A binder for this site on an RxLR-like protein from Peronosporaceae has to cover exposed aromatic and aliphatic side chains while also accommodating the arginines and backbone polar groups among them. Burying the first kind is generally favorable, whereas burying the second without a partner carries a cost. All structures here are computed models of the binder with its target, and every outcome is a prediction drawn from them, not a measurement.

Target sequence: MPCSKLHVQSYGLFWFLSTVYLVHAAFFDTNLSTDTVFNLIVRRPRVAGGTLTIPIDSSVRLVKCSRGEARYNTIRLRYGISRKCLILRASDTLERDKWLVGIIQAMAALQNIGPYLPISAVD

Starting minibinder, 66 residues: SLVIDAEFLRRFRDFLRAFARMVRDFLRLVREEGGRGAREDLREVLRAFDENFAPLVQEHRDRKAQ

Computed backbone of the complex, before any changes:
């Protein structure tokens, strides 16, 4: 649900203002291995790597930030088989906390998706 | 006053190396896209330099003032 402008690190040193948001993914196909409920979309400038789409699947990990990183409202995320790293900065602690909660909820949605809807939920 | 030392020069060198990588990516995009979007891409390169260079200098000044 969150959508905001956050700074995203590229080239190890540069921060690029980017649009970051969560979107609902298509419901999973029971014949496919990838079951995601949300995708994280990171719209960076082209020179910073362009738009990055991260399925919030079981590979996604929130990484503990150092004391210095916490001072700058940093969010570190590892994703994918190669354990790539996405580093974001929020404008304040409230925004950082909203994003952390949102990402955690997107990860938790994997645990709540079964292959079928319960019959009682239809009622 | 600004005091330039080895630590600042090292950090500035790392900054310039990272910036050089960005400029290479920009030039590659210009070639691949036939110049399409190049003005906006260049604007982003210049903004990234400006936004990231001033804090580097200010942090150095703050350390030397303490």
């Amino acid at each position: 649900m969150p959508c905001s402008k956050l700074h995203v690190q590229s080239y190890g040193l540069f921060w690029f203002l980017s649009t970051v948001y969560l979107v609902h993914a298509a419901f999973f196909d029971t014949n496919l291995s990838t079951d995601t409920v949300f995708n994280l979309i990171v719209r960076r400038p082209r020179v910073a790597g362009g738009t990055l789409t991260i399925p919030i699947d079981s590979s996604v990990r929130l990484v503990k930030c150092s004391r210095g990183e916490a001072r700058y409202n940093t969010i570190r995320l590892r994703y994918g088989i190669s354990r790539k790293c996405l580093i974001l900065r929020a404008s304040d602690t409230l925004e950082r906390d909203k994003w952390l909660v949102g990402i955690i909820q997107a990860m938790a949605a994997l645990q709540n998706i079964g292959p079928y809807l319960p019959i009682s939920a239809v009622d | 006053s600004l005091v330039i030392d080895a630590e600042f020069l090292r950090r500035f060198r790392d900054f310039l190396r990272a910036f050089a990588r960005m400029v290479r990516d920009f030039l590659r995009l210009v070639r691949e896209e036939g110049g399409r979007g190049a003005r906006e891409d260049l604007r982003e390169v210049l903004r990234a330099f400006d936004e990231n260079f001033a804090p580097l200098v200010q942090e150095h000044r703050d350390r030397k003032a303490q």

The binder meets the target with two helices. Binder F15, A18, F19 and M22 in helix 1 gather around target F14, while binder F26 and L29, joined by V45 from helix 2, lie against target V47. Each design is compared with the parent sequence, the best one found up to that point.

The first design carries D25→H in helix 1, where the aspartate lies against target Y11 and hydrogen bonds to it. Predicted binding is essentially unchanged, and the parent sequence keeps D25. The histidine leaves Y11, hydrogen bonds to the backbone of target R46 and touches target V47. One set of interactions appears to compensate for the other.

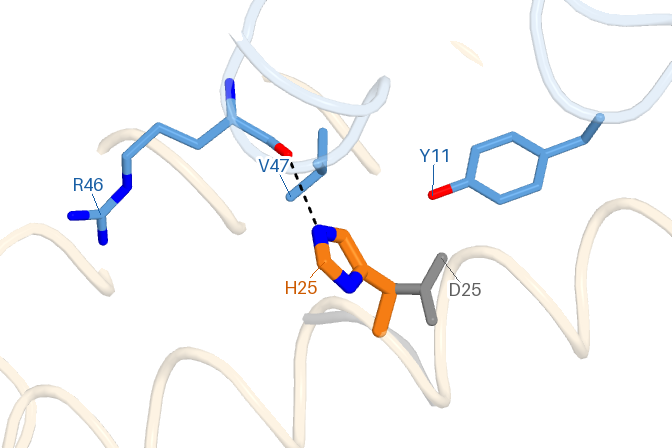
D25→H with target Y11, R46 and V47; in the close-ups, the old side chain is gray, the new one orange and target residues blue. In every panel, a dashed line is a polar contact in that particular model; some don't hold up in repeat predictions, and the text doesn't count them.

L29→V shortens a helix 1 side chain that rests against target R46 and V47. The design is a poorer predicted binder and is set aside. Valine still meets R46 but no longer reaches V47, which suggests that the extra length of leucine is needed to cover this nonpolar spot.

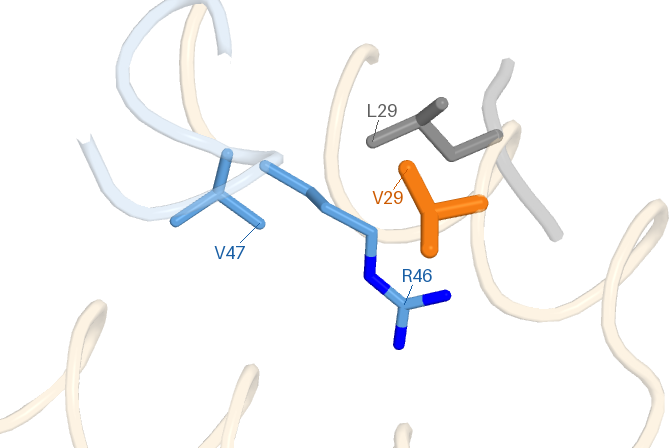
L29→V beside target R46 and V47.

M22→F replaces a helix 1 methionine nestled among the rings of target Y11, F14 and F16. Computed binding goes down sharply, so M22 stays. Phenylalanine keeps those neighbors and adds target V47, but binder F26 and V45 lose their hold on V47, and the backbone hydrogen bond from binder R36 to target R46 disappears. A rigid ring probably cannot fit where the flexible methionine does without displacing the adjoining interface.

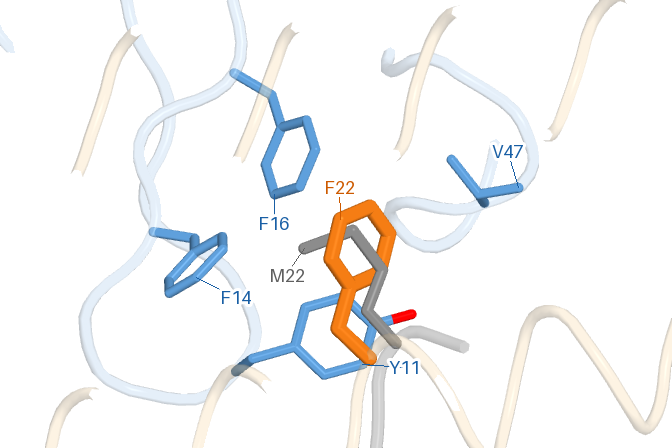
M22→F among target Y11, F14, F16 and V47.

In helix 1, R21→K exchanges an arginine that contacts target Y11 and hydrogen bonds to its backbone. The design scores about level with the parent sequence and is not carried forward. Lysine stays against Y11 without the hydrogen bond, so that bond seems to contribute little.

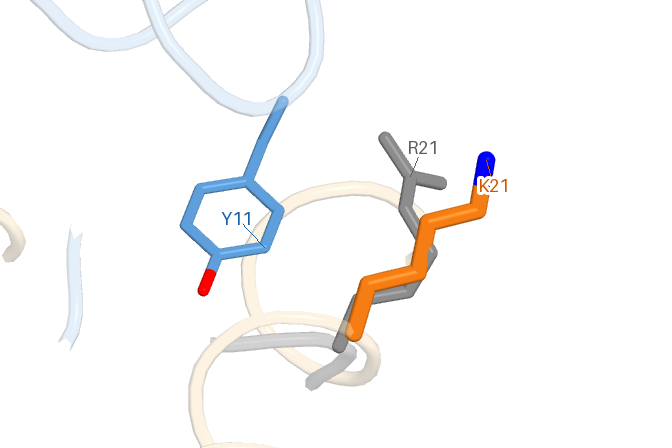
R21→K next to target Y11.

V45→F enlarges the helix 2 residue that sits against target V47. By the model, this design is far less likely to bind, and valine is retained. The phenylalanine only grazes V47, and a new salt bridge between binder E33 and target R46 does not make up the difference. The space likely suits a compact side chain and leaves no room to seat a ring.

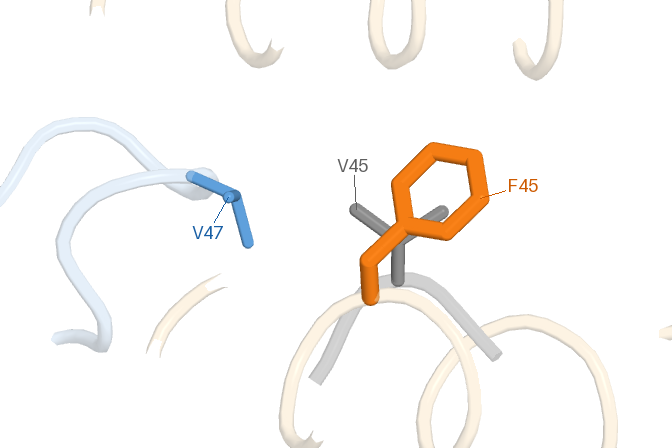
V45→F with target V47.

R47→Q removes a positive charge from binder helix 2, at a position that only brushes target L17. Predicted binding is about the same, and the parent sequence stands. Glutamine makes no lasting contact with the target, consistent with a peripheral position that has little to lose.

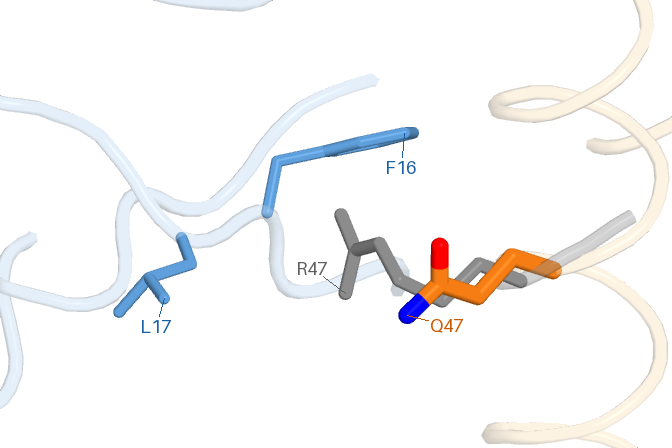
Binder R47→Q near target F16 and L17.

D25→W puts a large aromatic group in place of the aspartate that hydrogen bonds to target Y11. Computed binding holds steady, and the substitution is not adopted. Like histidine, tryptophan hydrogen bonds to the backbone of target R46 and lies against target V47. Both rings carry an NH donor, which may let them make the same even trade despite their different sizes.

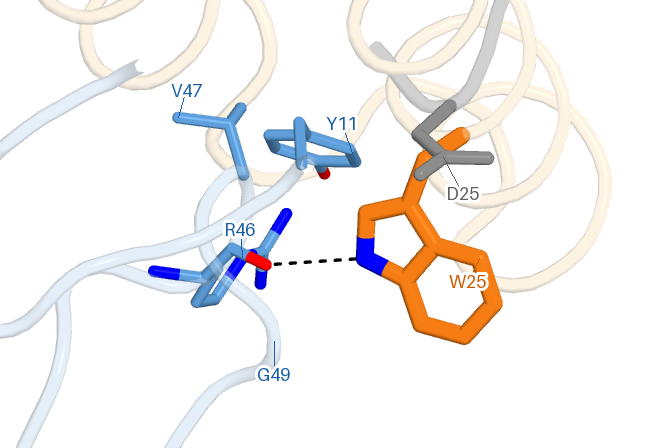
D25→W with target Y11, R46, V47 and G49.

R47→I introduces a branched hydrocarbon where the binder's arginine has fleeting contact with target L17. The design is neither a better nor a poorer predicted binder, so arginine remains. Isoleucine finds no stable partner on the target, and its hydrophobic surface presumably goes unused.

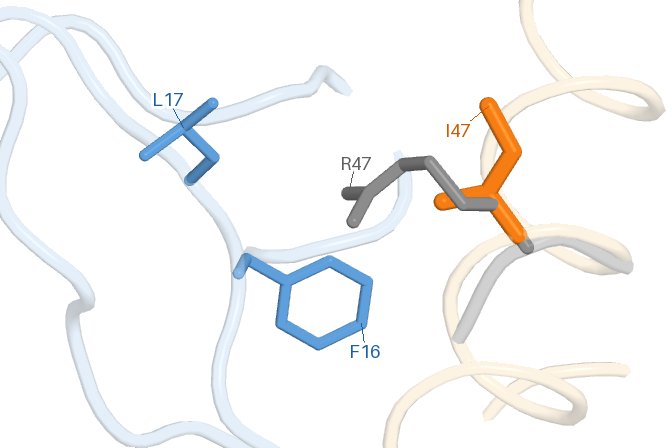
Binder R47→I near target F16 and L17.

E44→D takes one methylene out of a helix 2 glutamate that touches target P45. Predicted binding is improved, and this design becomes the parent sequence. Aspartate has the same charge and touches the same proline, so the contacts do not explain the gain. A shorter side chain may lose less freedom on binding, but that is conjecture.

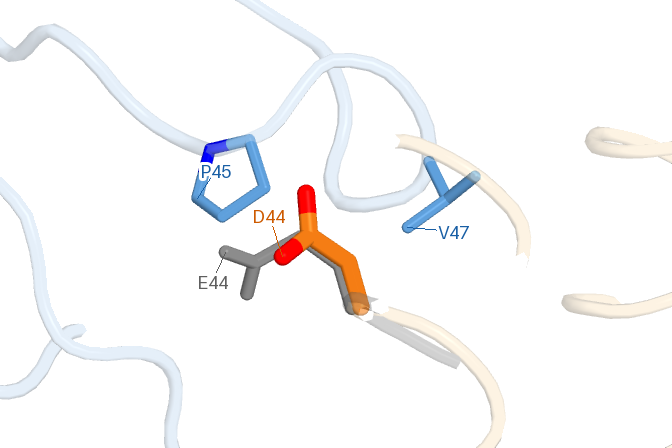
E44→D beside target P45 and V47.

P55→I, made with D44 in place, replaces a helix 2 proline that has no persistent contact with the target. Computed binding goes up, and the parent sequence now carries E44→D + P55→I. Isoleucine settles against target W15. Farther along the helix, binder E59 gains contact with target Y72 and a salt bridge to target R89, while binder F15 in helix 1 reaches target L13. Proline lacks a backbone NH and tends to bend helices, so the substitution plausibly both covers the tryptophan and lets helix 2 lie more favorably along the target. This design cannot separate the two effects.

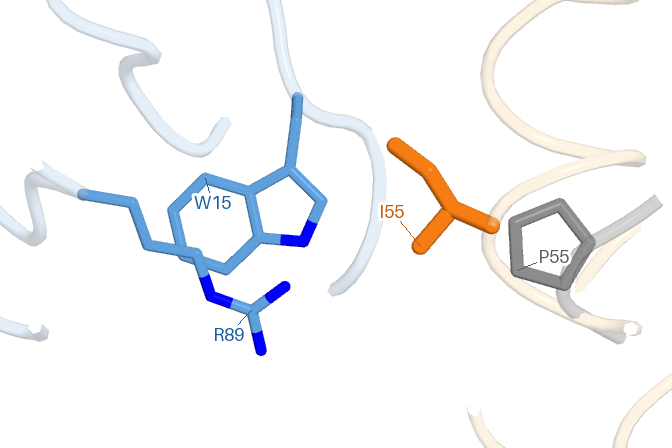
P55→I with target W15 and R89.

D44→L swaps the aspartate next to target P45 for a nonpolar residue. The design scores about even with the parent sequence, which keeps D44. Leucine maintains the proline contact, although binder F15 loses target L13. Neither that F15 contact nor a negative charge at binder position 44 appears essential.

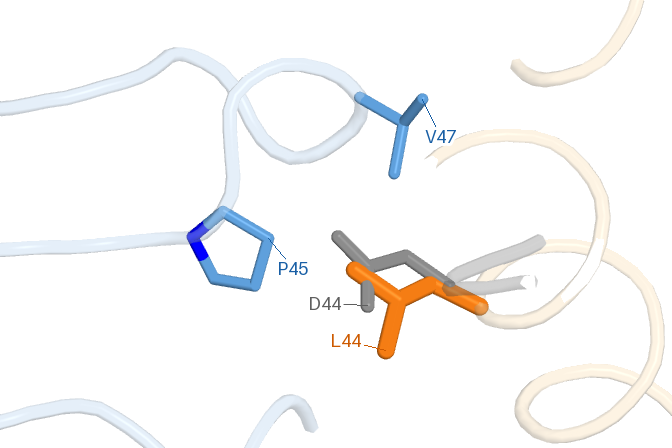
D44→L beside target P45 and V47.

E59→F replaces the helix 2 glutamate that leans on target Y72 and pairs with target R89. Predicted binding is reduced, and E59 is kept. Phenylalanine cannot form the salt bridge and hardly reaches Y72. Binder D62 also loses its contact and salt bridge with target R71. This arginine-bearing patch seems to hold the end of the helix through complementary charge, which an aromatic ring cannot supply.

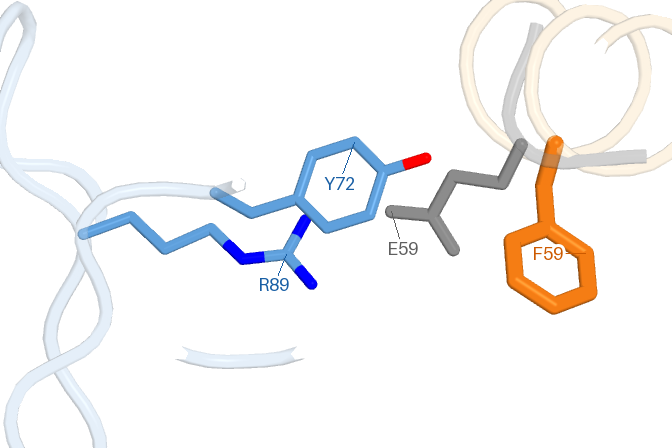
E59→F with target Y72 and R89.

F19→Y adds a hydroxyl to a helix 1 ring that lies against target F14. The model finds this design about as likely to bind as the parent sequence, and F19 stays. Tyrosine preserves the contact, suggesting that the ring does the work and the hydroxyl is merely tolerated.

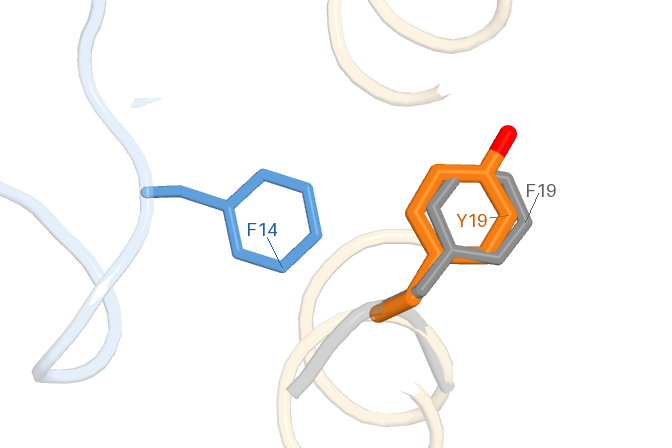
F19→Y next to target F14.

Q66→M alters the binder's C-terminal loop residue, which makes only marginal contact with target R71. Computed binding shows no clear change, and the substitution is left out. Methionine does not engage the target consistently, probably because the terminus lies at the fringe of the interface.

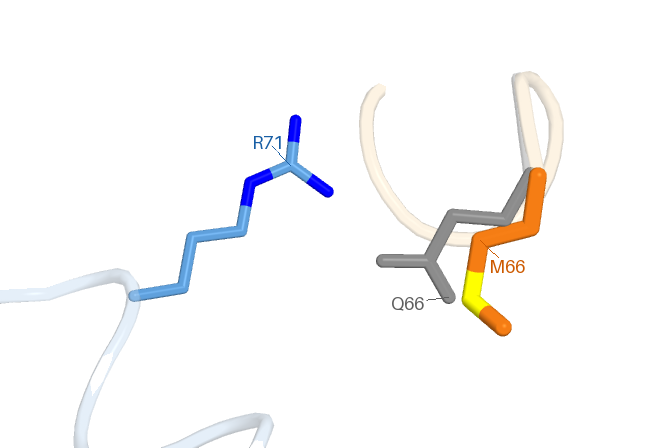
Q66→M near target R71.

D44→N converts the carboxylate beside target P45 into a neutral amide of similar size. Predicted binding is effectively unchanged, so aspartate remains. Asparagine also touches P45. Aspartate, leucine and asparagine all branch one carbon closer to the backbone than glutamate does, so length or shape may matter more here than charge.

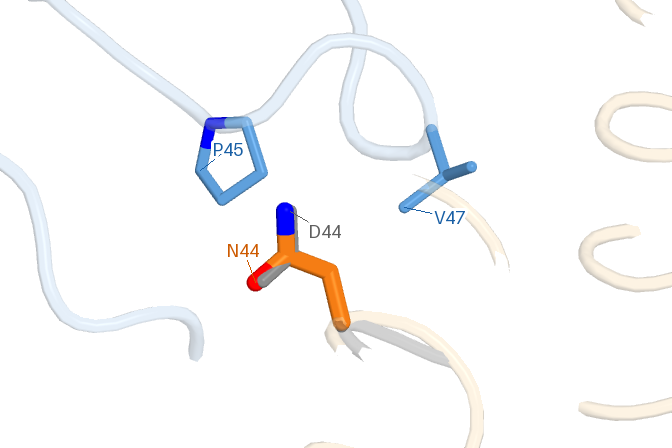
D44→N beside target P45 and V47.

N52→L replaces a helix 2 asparagine that contacts target F14 and hydrogen bonds to the backbone of target W15. The design scores far below the parent sequence and is discarded. Leucine touches target L13 and F14, but its side chain cannot hydrogen bond. Binder F15 loses target L13, binder I55 loses target W15, and the salt bridge from binder E59 to target R89 breaks. Because the two side chains are similar in shape, the likely cause is the missing amide, which appears to fix helix 2 against the target strand.

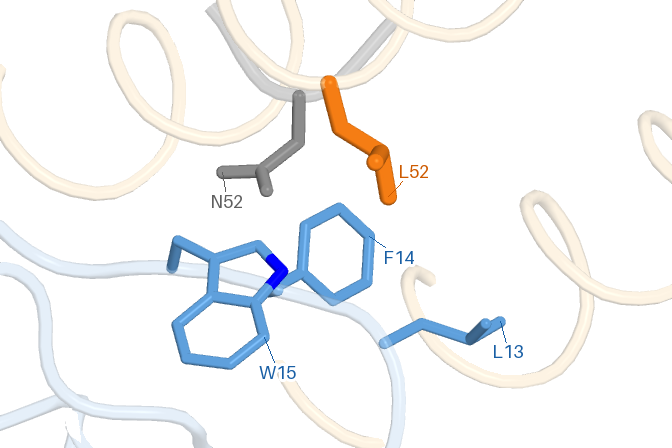
N52→L with target L13, F14 and W15.

The best design overall carries E44→D + P55→I. It is a far better predicted binder than the starting sequence, and its interface is modeled with confidence.

Final sequence: SLVIDAEFLRRFRDFLRAFARMVRDFLRLVREEGGRGAREDLRDVLRAFDENFAILVQEHRDRKAQ

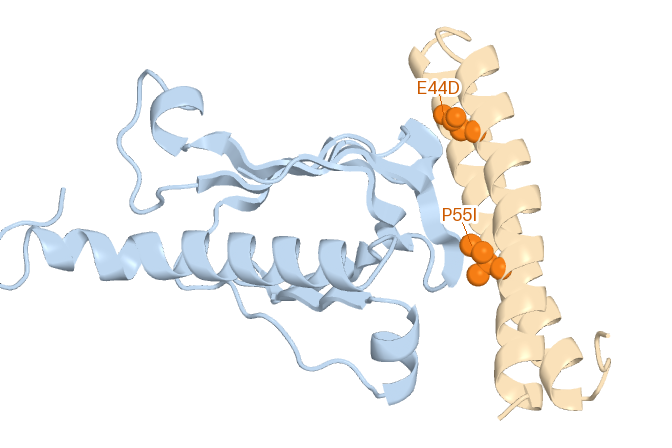
The whole final complex, with the target in pale blue, the binder in pale orange and the side chains from E44→D + P55→I as orange spheres.

The predictions favor a closely fitted nonpolar core held in position by specific polar contacts. Binder F15, A18, F19, M22 and A48 cover the target strand around L13, F14 and F16, with flexible methionine preferred to phenylalanine at binder position 22 and either phenylalanine or tyrosine accepted at 19. Around target V47, the binder does best with the reach of leucine at 29 and the compactness of valine at 45. Along helix 2, the models favor asparagine at 52 to bond to the target backbone, a nonpolar residue such as isoleucine at 55 to cover target W15, and acidic residues facing target R89 and R71 from binder positions 59 and 62, although 62 is not itself varied.

At binder position 44, aspartate is preferred to glutamate, and asparagine or leucine serves about as well. Binder positions 21, 25, 47 and 66 accept the substitutions tried without clear benefit. The choices to avoid, by these predictions, are bulky rings at binder positions 22 and 45, a shorter side chain at 29, proline at 55, and hydrophobic replacements for the hydrogen-bonding amide at 52 or the charge at 59.